Student: One aspartate in a loop of the target has several binder residues gathered around it. What are we looking at?

Tutor: It belongs to 8-oxo-dGTP diphosphatase from Magnetococcaceae, and the binder is a nanobody. Every structure and binding effect here is inferred by computation, not observed.

Student: So the target is: MSAGGAGKPLLLVSAALIEDAAGRVLLTQRKPRAHLPLCWEFPGGKVEAGETPEAALMREMREEVGIEIADLKPWRFVSHDYATFHLLMPLFSCRIASGEPQALDVHAVAWFERDQLRALDWPPADEPLLEALLAQ

And the starting nanobody is: EVQLQASGGGLVQPGGSLRLSCAASGITFSSYFVSWYRQAPGKQREVVATIGRTGNTYYQDSVEGRFTISRDMAKNTVYLQMNSLKPEDTAVYFCNATRDVYGEETYWGQGTQVTVSS

Computed backbone of the complex, before any changes:
Amino acid sequence: MSAGGAGKPLLLVSAALIEDAAGRVLLTQRKPRAHLPLCWEFPGGKVEAGETPEAALMREMREEVGIEIADLKPWRFVSHDYATFHLLMPLFSCRIASGEPQALDVHAVAWFERDQLRALDWPPADEPLLEALLAQ
Amino acid sequence: EVQLQASGGGLVQPGGSLRLSCAASGITFSSYFVSWYRQAPGKQREVVATIGRTGNTYYQDSVEGRFTISRDMAKNTVYLQMNSLKPEDTAVYFCNATRDVYGEETYWGQGTQVTVSS
Repeated sequence: MSAGGAGKPLLLVSAALIEDAAGRVLLTQRKPRAHLPLCWEFPGGKVEAGETPEAALMREMREEVGIEIADLKPWRFVSHDYATFHLLMPLFSCRIASGEPQALDVHAVAWFERDQLRALDWPPADEPLLEALLAQ
Repeated sequence: EVQLQASGGGLVQPGGSLRLSCAASGITFSSYFVSWYRQAPGKQREVVATIGRTGNTYYQDSVEGRFTISRDMAKNTVYLQMNSLKPEDTAVYFCNATRDVYGEETYWGQGTQVTVSS
């Protein structure tokens, strides 16, 4: 239904914290689009109508990265107010159950050492998640 | 008021070089992702290079190794050094400053024409 008179819509995005045995973190790089191309971020995507956040994340990992994930545990979330919508983004810690990460619908995917994370360029909405991760 | 002013375009022979400048007022570039885009006649606008808030740089494959994006924080200006120019680099070039992946606080400069021709 129309959001024009009903206030600001909610955008729900699920994201994954995936670490390998060496403690590296898996990130994806945005495809070139209208703005903020090539920024690195936690893998994930929009939760669609009829999906749980967990189901959306599993779907996105298959579509974008070509992996099956398991043992999803809520870790943290971002609640961020934009001019035209409100973002709510749960981050789930999880592991790869099968497959090798590939850039199927993202510009790139790569593993990063934790001491490399702060030097990357993050979307502003992801910065609190980065700080929480590095404080551990 | 936020304004981005792009300049430095021109006509150059293949193999030549140009440096584009994008000067900002009303914002401080260090808080933004700043990109150069280009648009050839009849084509969609495409990203060429981006400099992130931490100073990291990213390039479209077709220009990597030939183009360099940089910034001068004291002058609040971002540059695109274009070397080894090719006819396919002919386009109107635009600078863009964006705060977030979801398009909030996005500003565009006016275009500057780059023509690479014998």

Tutor: Yes, numbered sequentially along each chain, without an antibody scheme. That aspartate is Asp121, which faces the binder's CDR2 loop. CDR3 lies against the target's His35, Leu36 and Tyr82.

Student: The first trial is Asp100Val in CDR3, where the aspartate hydrogen-bonds to the target's Tyr82 and touches Pro124. Is it affinity-enhancing, reducing or neutral?

Tutor: Predicted to be strongly affinity-reducing. No reliable pose emerges, so the cause is uncertain, but this spot may need a small polar side chain.

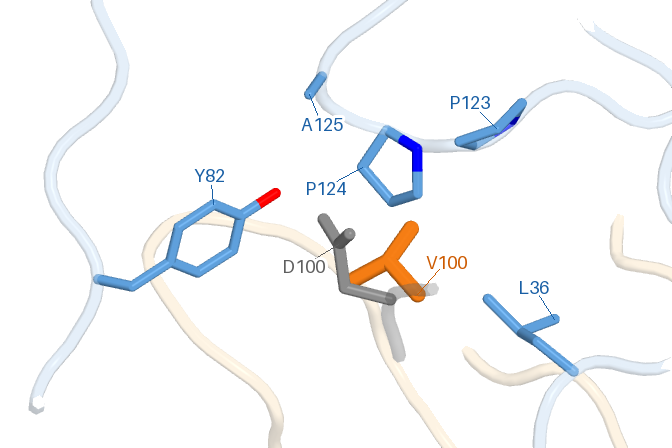
Asp100Val laid onto the baseline pose near target Tyr82 and Pro124, with the old side chain gray, the new one orange and target residues blue. Each close-up shows one of several predicted models, with close polar atoms joined by dashes; the text goes by what most predictions agree on, which may be fewer bonds.

Student: Next come Asn56Met, Val101Asp and Gly103Gln. Asn56 hydrogen-bonds to the target's Ala119 and Asp121, Val101 rests on Arg30, Leu36 and Pro123, and Gly103 grazes His35. What is your best estimate for binding?

Tutor: It weakens, by this estimate, and the pose is uncertain. Methionine cannot replace asparagine's hydrogen bonds, and Asp101 might repel the target's nearby Glu41, but neither swap is tested alone.

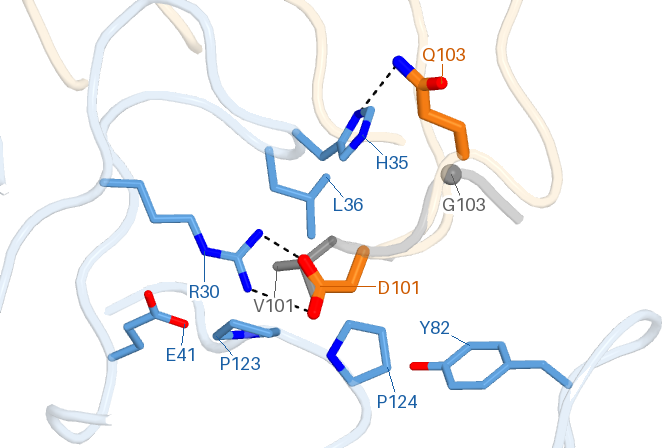
Val101Asp and Gly103Gln near target Arg30, His35, Leu36 and Glu41.

Student: Does Val101Arg, replacing that same valine against Arg30, Leu36 and Pro123, improve on the baseline?

Tutor: Yes, predicted binding improves, and this becomes the baseline. Arg101 forms salt bridges with the target's Glu41 and Asp126, and its backbone hydrogen-bonds to Arg30. Reaching this polar patch probably outweighs sitting near Arg30's like charge.

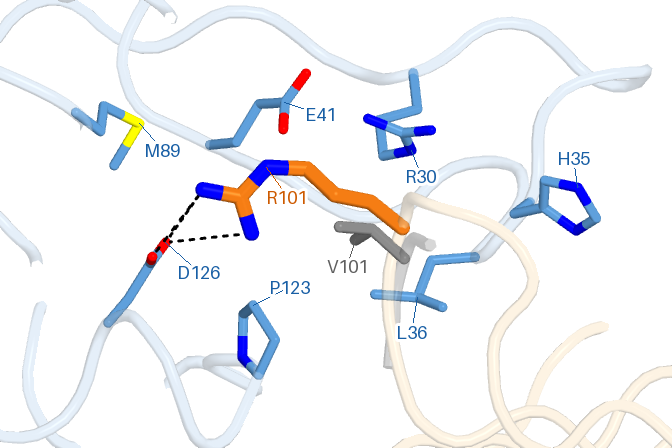
Val101Arg with target Arg30, Leu36, Glu41 and Asp126.

Student: Would Asp100Tyr mature affinity? The aspartate still touches and hydrogen-bonds to the target's Tyr82.

Tutor: No, it erodes predicted affinity severely, leaving no dependable pose. Tyrosine can hydrogen-bond but is much bulkier. Together with valine, it suggests that aspartate's compact shape or charge matters.

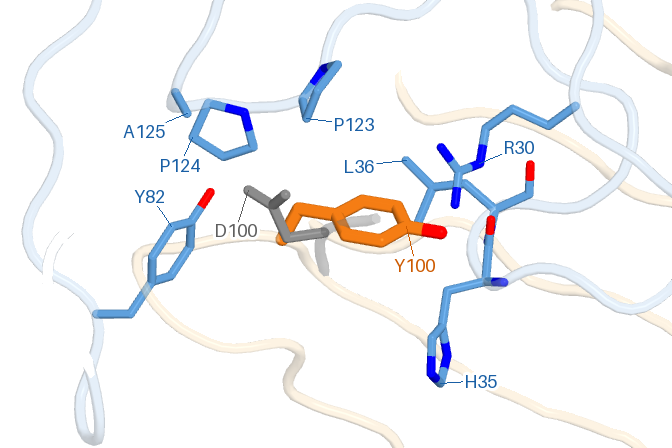
Asp100Tyr laid onto the baseline pose near target Tyr82, Pro123 and Pro124.

Student: How would you categorise Arg99Lys, where the CDR3 arginine leans on the target's Pro124?

Tutor: Affinity-neutral in the prediction, so Arg99 stays. Lysine only brushes Leu36, Pro123 and Pro124. It keeps the charge, and the closer proline contact apparently adds little.

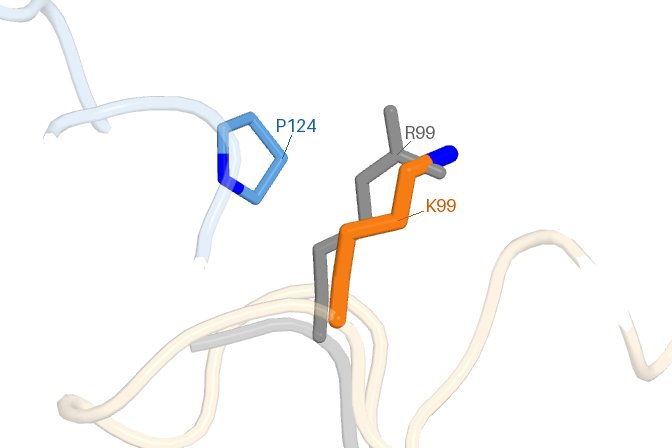
Arg99Lys beside target Pro124.

Student: Now Ser35Glu, Tyr58Gly and Tyr59Ser. Tyr58 in CDR2 lies on the target's Leu38 and Cys39 and hydrogen-bonds to Asp121, while Ser35 and Tyr59 skim Pro37 and Leu38 respectively. Does binding strengthen, weaken or hold?

Tutor: It weakens greatly, by this estimate, with no trustworthy pose. Losing Tyr58's ring and hydroxyl is the likeliest cause, though the other swaps may contribute.

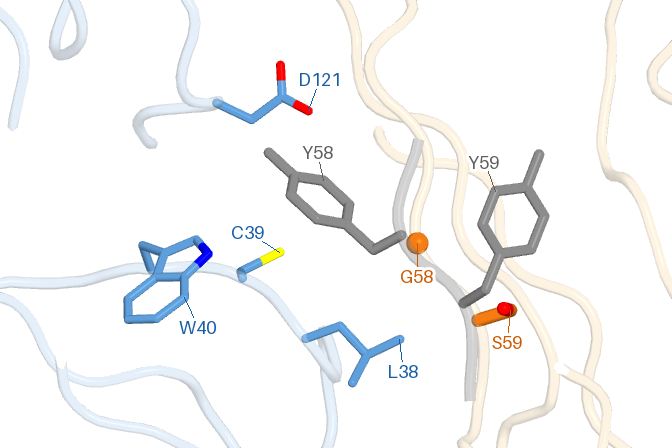
Tyr58Gly and Tyr59Ser near target Leu38, Cys39 and Asp121.

Student: Thr98 in CDR3 touches the target's Leu36. Does Thr98Asp bind better than the baseline?

Tutor: Yes, modelled binding improves, and the swap is carried forward. Asp98 keeps the Leu36 contact and also meets His35, forming a hydrogen bond. A carboxylate is a good partner for histidine, which plausibly explains the gain.

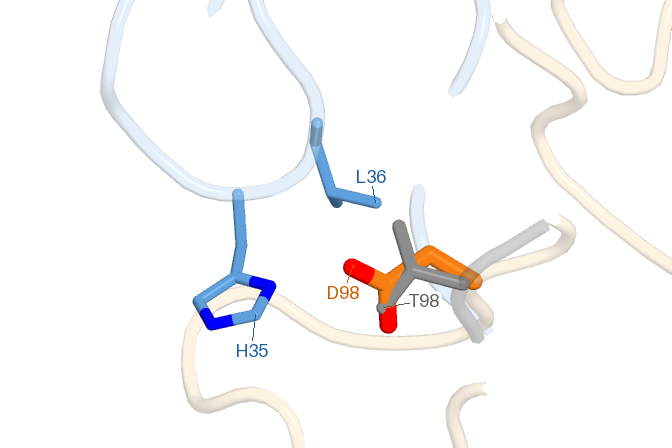
Thr98Asp with target His35 and Leu36.

Student: Would Thr54Tyr, Asp98Ser and Gly103Tyr together mature affinity? Thr54 hydrogen-bonds to the target's Ala119 and Asp121, Asp98 bonds to His35, and Gly103 hardly reaches that histidine.

Tutor: No, predicted affinity erodes sharply. Tyr103 gains contact with His35, but Ser98 loses its hydrogen bond there, and Tyr54 retains only the backbone bond to Asp121. Lost bonds or added bulk could be responsible.

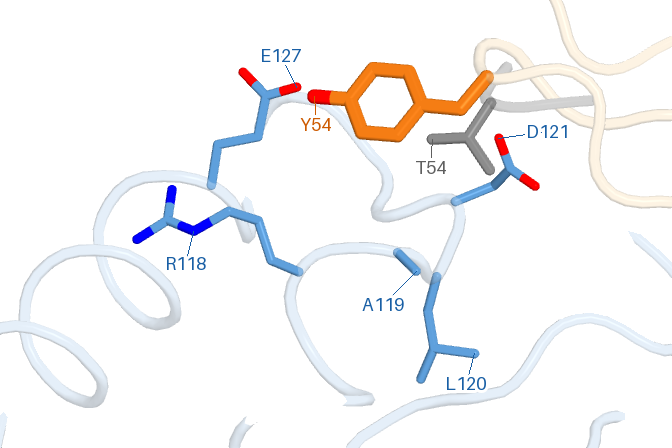
Thr54Tyr near target Ala119 and Asp121.

Student: Categorise Arg53Ile, Thr54Ala and Tyr59Trp. Arg53 hydrogen-bonds to the target's Asp121 and Trp122, touches Pro124 and forms a salt bridge with Glu127. Thr54 bonds to Ala119 and Asp121, and Tyr59 skims Leu38.

Tutor: Predicted to be affinity-enhancing, so all three enter the baseline. Positions 53 and 54 lose their side-chain bonds but keep their backbone bonds to Asp121, and the binder's Gly55 adds another. Trp59 remains marginal. Perhaps the loop settles better around Asp121, though no single swap can be credited.

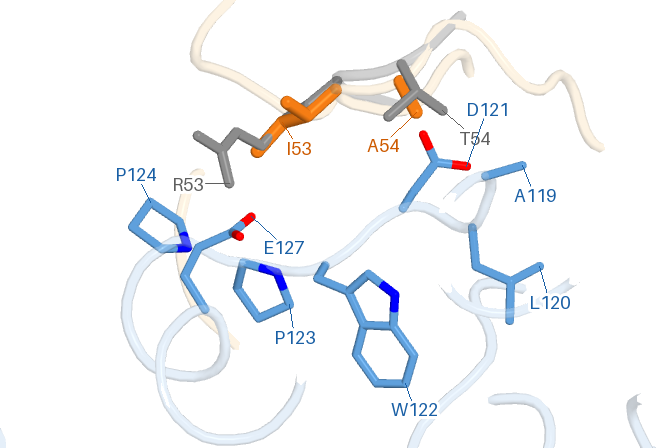
Arg53Ile and Thr54Ala near target Asp121, Trp122 and Glu127.

Student: What is your estimate for Ile53Leu, Tyr58Ser and Asp100Pro? Ile53's backbone bonds to the target's Asp121, Tyr58 spans Leu38, Cys39 and Asp121, and Asp100 touches Tyr82.

Tutor: Binding weakens greatly, by this estimate, and no convincing pose is found. Serine lacks tyrosine's reach, and proline could distort CDR3. Blame is hard to assign, although position 100 has already proved sensitive alone.

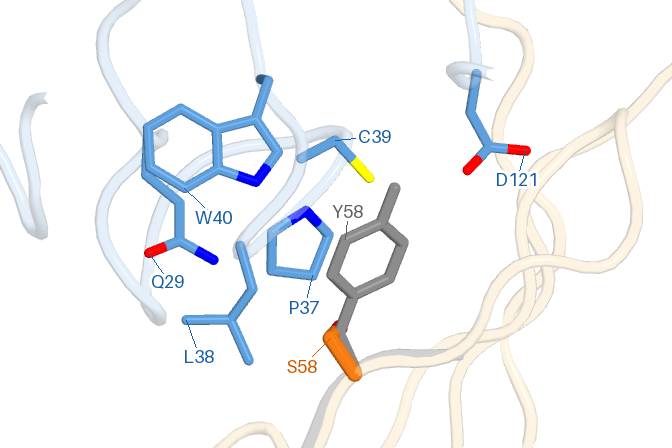
Tyr58Ser laid onto the baseline pose near target Leu38, Cys39 and Asp121.

Student: Do Thr50Asp, Arg101Leu and Glu104Leu improve binding? Thr50 grazes the target's Pro37 and Cys39, and Arg101 pairs with Glu41 and Asp126. Glu104 touches Tyr82 and Phe85 and hydrogen-bonds to Ala83 and Thr84.

Tutor: No, predicted binding declines steeply. Leu101 keeps its backbone bond to Arg30 but no longer reaches Glu41 or Asp126. Leu104 retains just Phe85 and a backbone bond to Thr84, while Asp50 barely meets Pro37. Stripping polar groups from both CDR3 positions probably contributes.

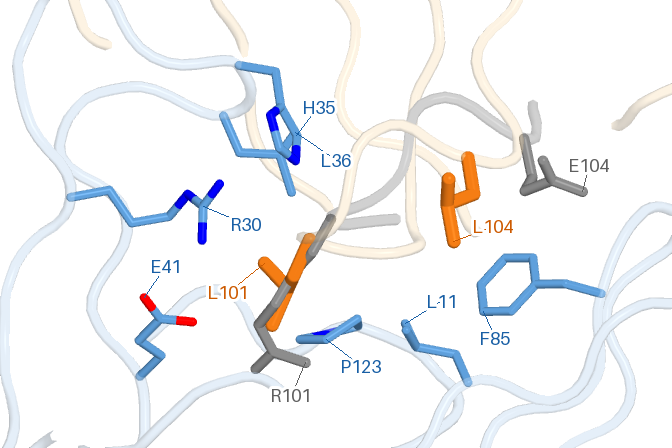
Arg101Leu and Glu104Leu with target Arg30, Leu36, Glu41 and Phe85.

Student: Tyr102 in CDR3 sits among the target's Leu11, Tyr82, Phe85 and Leu87. Would Tyr102Arg be affinity-maturing?

Tutor: No, computed affinity erodes badly. Of those four, arginine keeps only Leu11 and Phe85, and the binder's Glu104 loses its bond to Ala83. This hydrophobic cluster seems to suit a ring better than a flexible, charged chain.

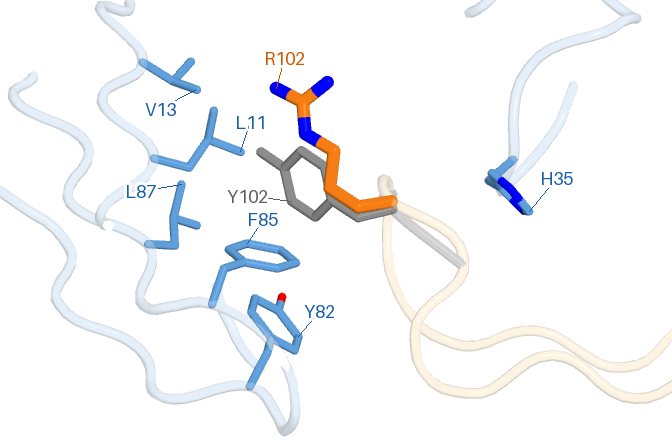
Tyr102Arg among target Leu11, Tyr82, Phe85 and Leu87.

Student: Which category fits Arg101His, given the arginine's salt bridges to the target's Glu41 and Asp126?

Tutor: Affinity-neutral, as modelled, so Arg101 stays. Histidine loses both salt bridges yet keeps the backbone bond to Arg30 and contacts with Leu36, Glu41 and Pro123. It also avoids the like-charge pairing with Arg30. A polar side chain that reaches Glu41 may therefore be enough.

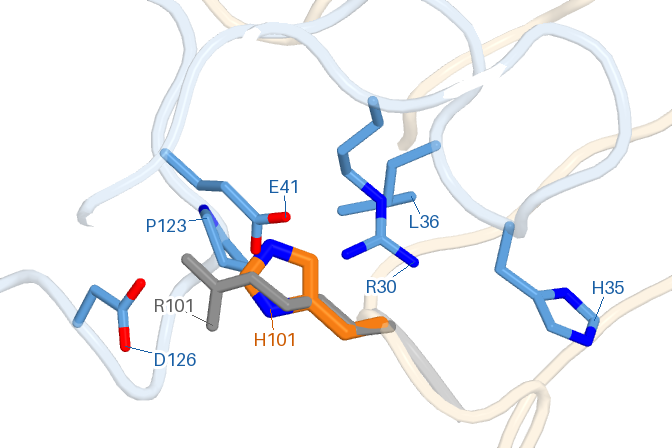
Arg101His with target Arg30, Glu41, Pro123 and Asp126.

Student: And your estimate for Ile53Leu, Asn56Thr and Gly103Glu? Ile53 and Asn56 both bond to the target's Asp121, Asn56 also bonds to Ala119, and Gly103 brushes His35.

Tutor: Binding weakens greatly, by this estimate. Yet Leu53 and Thr56 keep those bonds, and Glu103 still only brushes His35. The binder's Gly55 loses its bond to Asp121 and Ala54 sits less snugly, but the contacts hardly explain so large a drop.

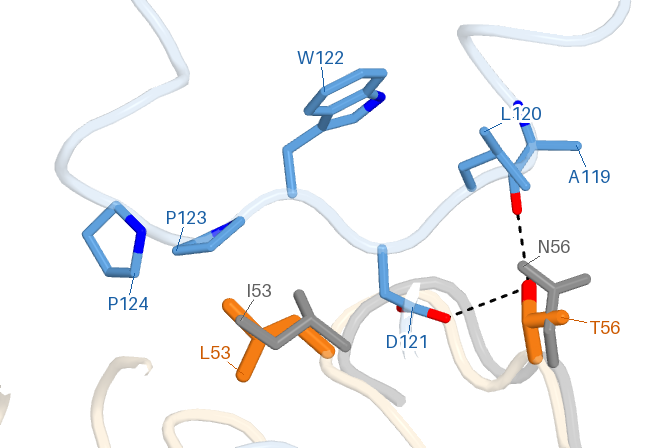
Asn56Thr and Ile53Leu near target Ala119, Asp121 and Pro124.

Student: Phe33 in CDR1 touches the target's Leu36, Cys39, Asp121, Trp122 and Pro123. Does Phe33Leu improve on the baseline?

Tutor: No, predicted binding declines. Leucine reaches only Leu36 and Pro37, and Gly55's bond to Asp121 disappears. The broad ring probably bridges two target segments that leucine cannot span.

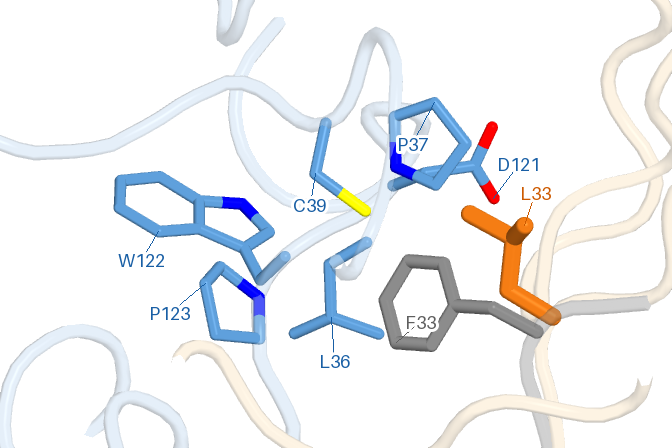
Phe33Leu near target Leu36, Pro37, Cys39 and Trp122.

Student: Would Gly55Leu mature affinity? That CDR2 glycine's backbone hydrogen-bonds to the target's Asp121.

Tutor: No, it erodes predicted affinity. The bond is lost, and leucine scarcely touches Asp121. Glycine may allow a turn that aims the backbone at the aspartate.

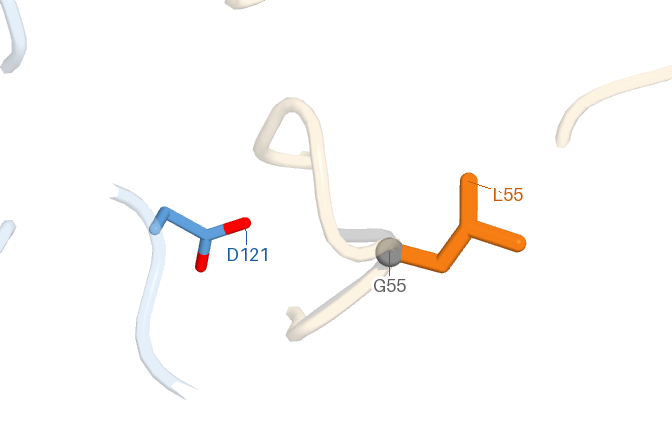
Gly55Leu beside target Asp121.

Student: Which design is best overall?

Tutor: The one carrying Arg53Ile, Thr54Ala, Tyr59Trp, Thr98Asp and Val101Arg. It is predicted to bind far better than the start, with a confidently modelled interface.

Its sequence is: EVQLQASGGGLVQPGGSLRLSCAASGITFSSYFVSWYRQAPGKQREVVATIGIAGNTYWQDSVEGRFTISRDMAKNTVYLQMNSLKPEDTAVYFCNADRDRYGEETYWGQGTQVTVSS

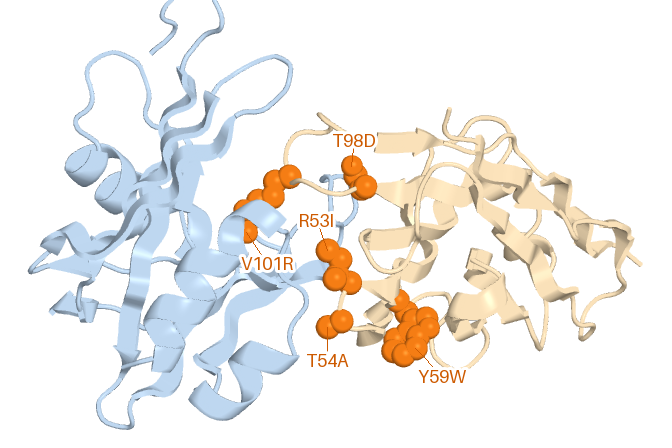
The final complex, with the target pale blue, the binder pale orange and side chains that differ from the start as orange spheres.

Student: So what does this target want from a binder?

Tutor: The predictions favor surrounding the target's Asp121 with hydrogen bonds from the backbone of binder positions 53 to 55, with glycine at 55, supported by Asn56 and Tyr58. They favor aromatic rings at 33, spanning the target's Leu36 and Pro123, and at 102, in the cluster around Phe85. In CDR3 they also favor aspartate at 98 facing His35, aspartate at 100 beside Tyr82, and arginine or histidine at 101 reaching Glu41.

They argue against valine or tyrosine at 100, arginine at 102, and leucine at 33 or 55. Shrinking Tyr58, removing Glu104's polar group and enlarging Gly103 also look risky, though those swaps appear only in combinations.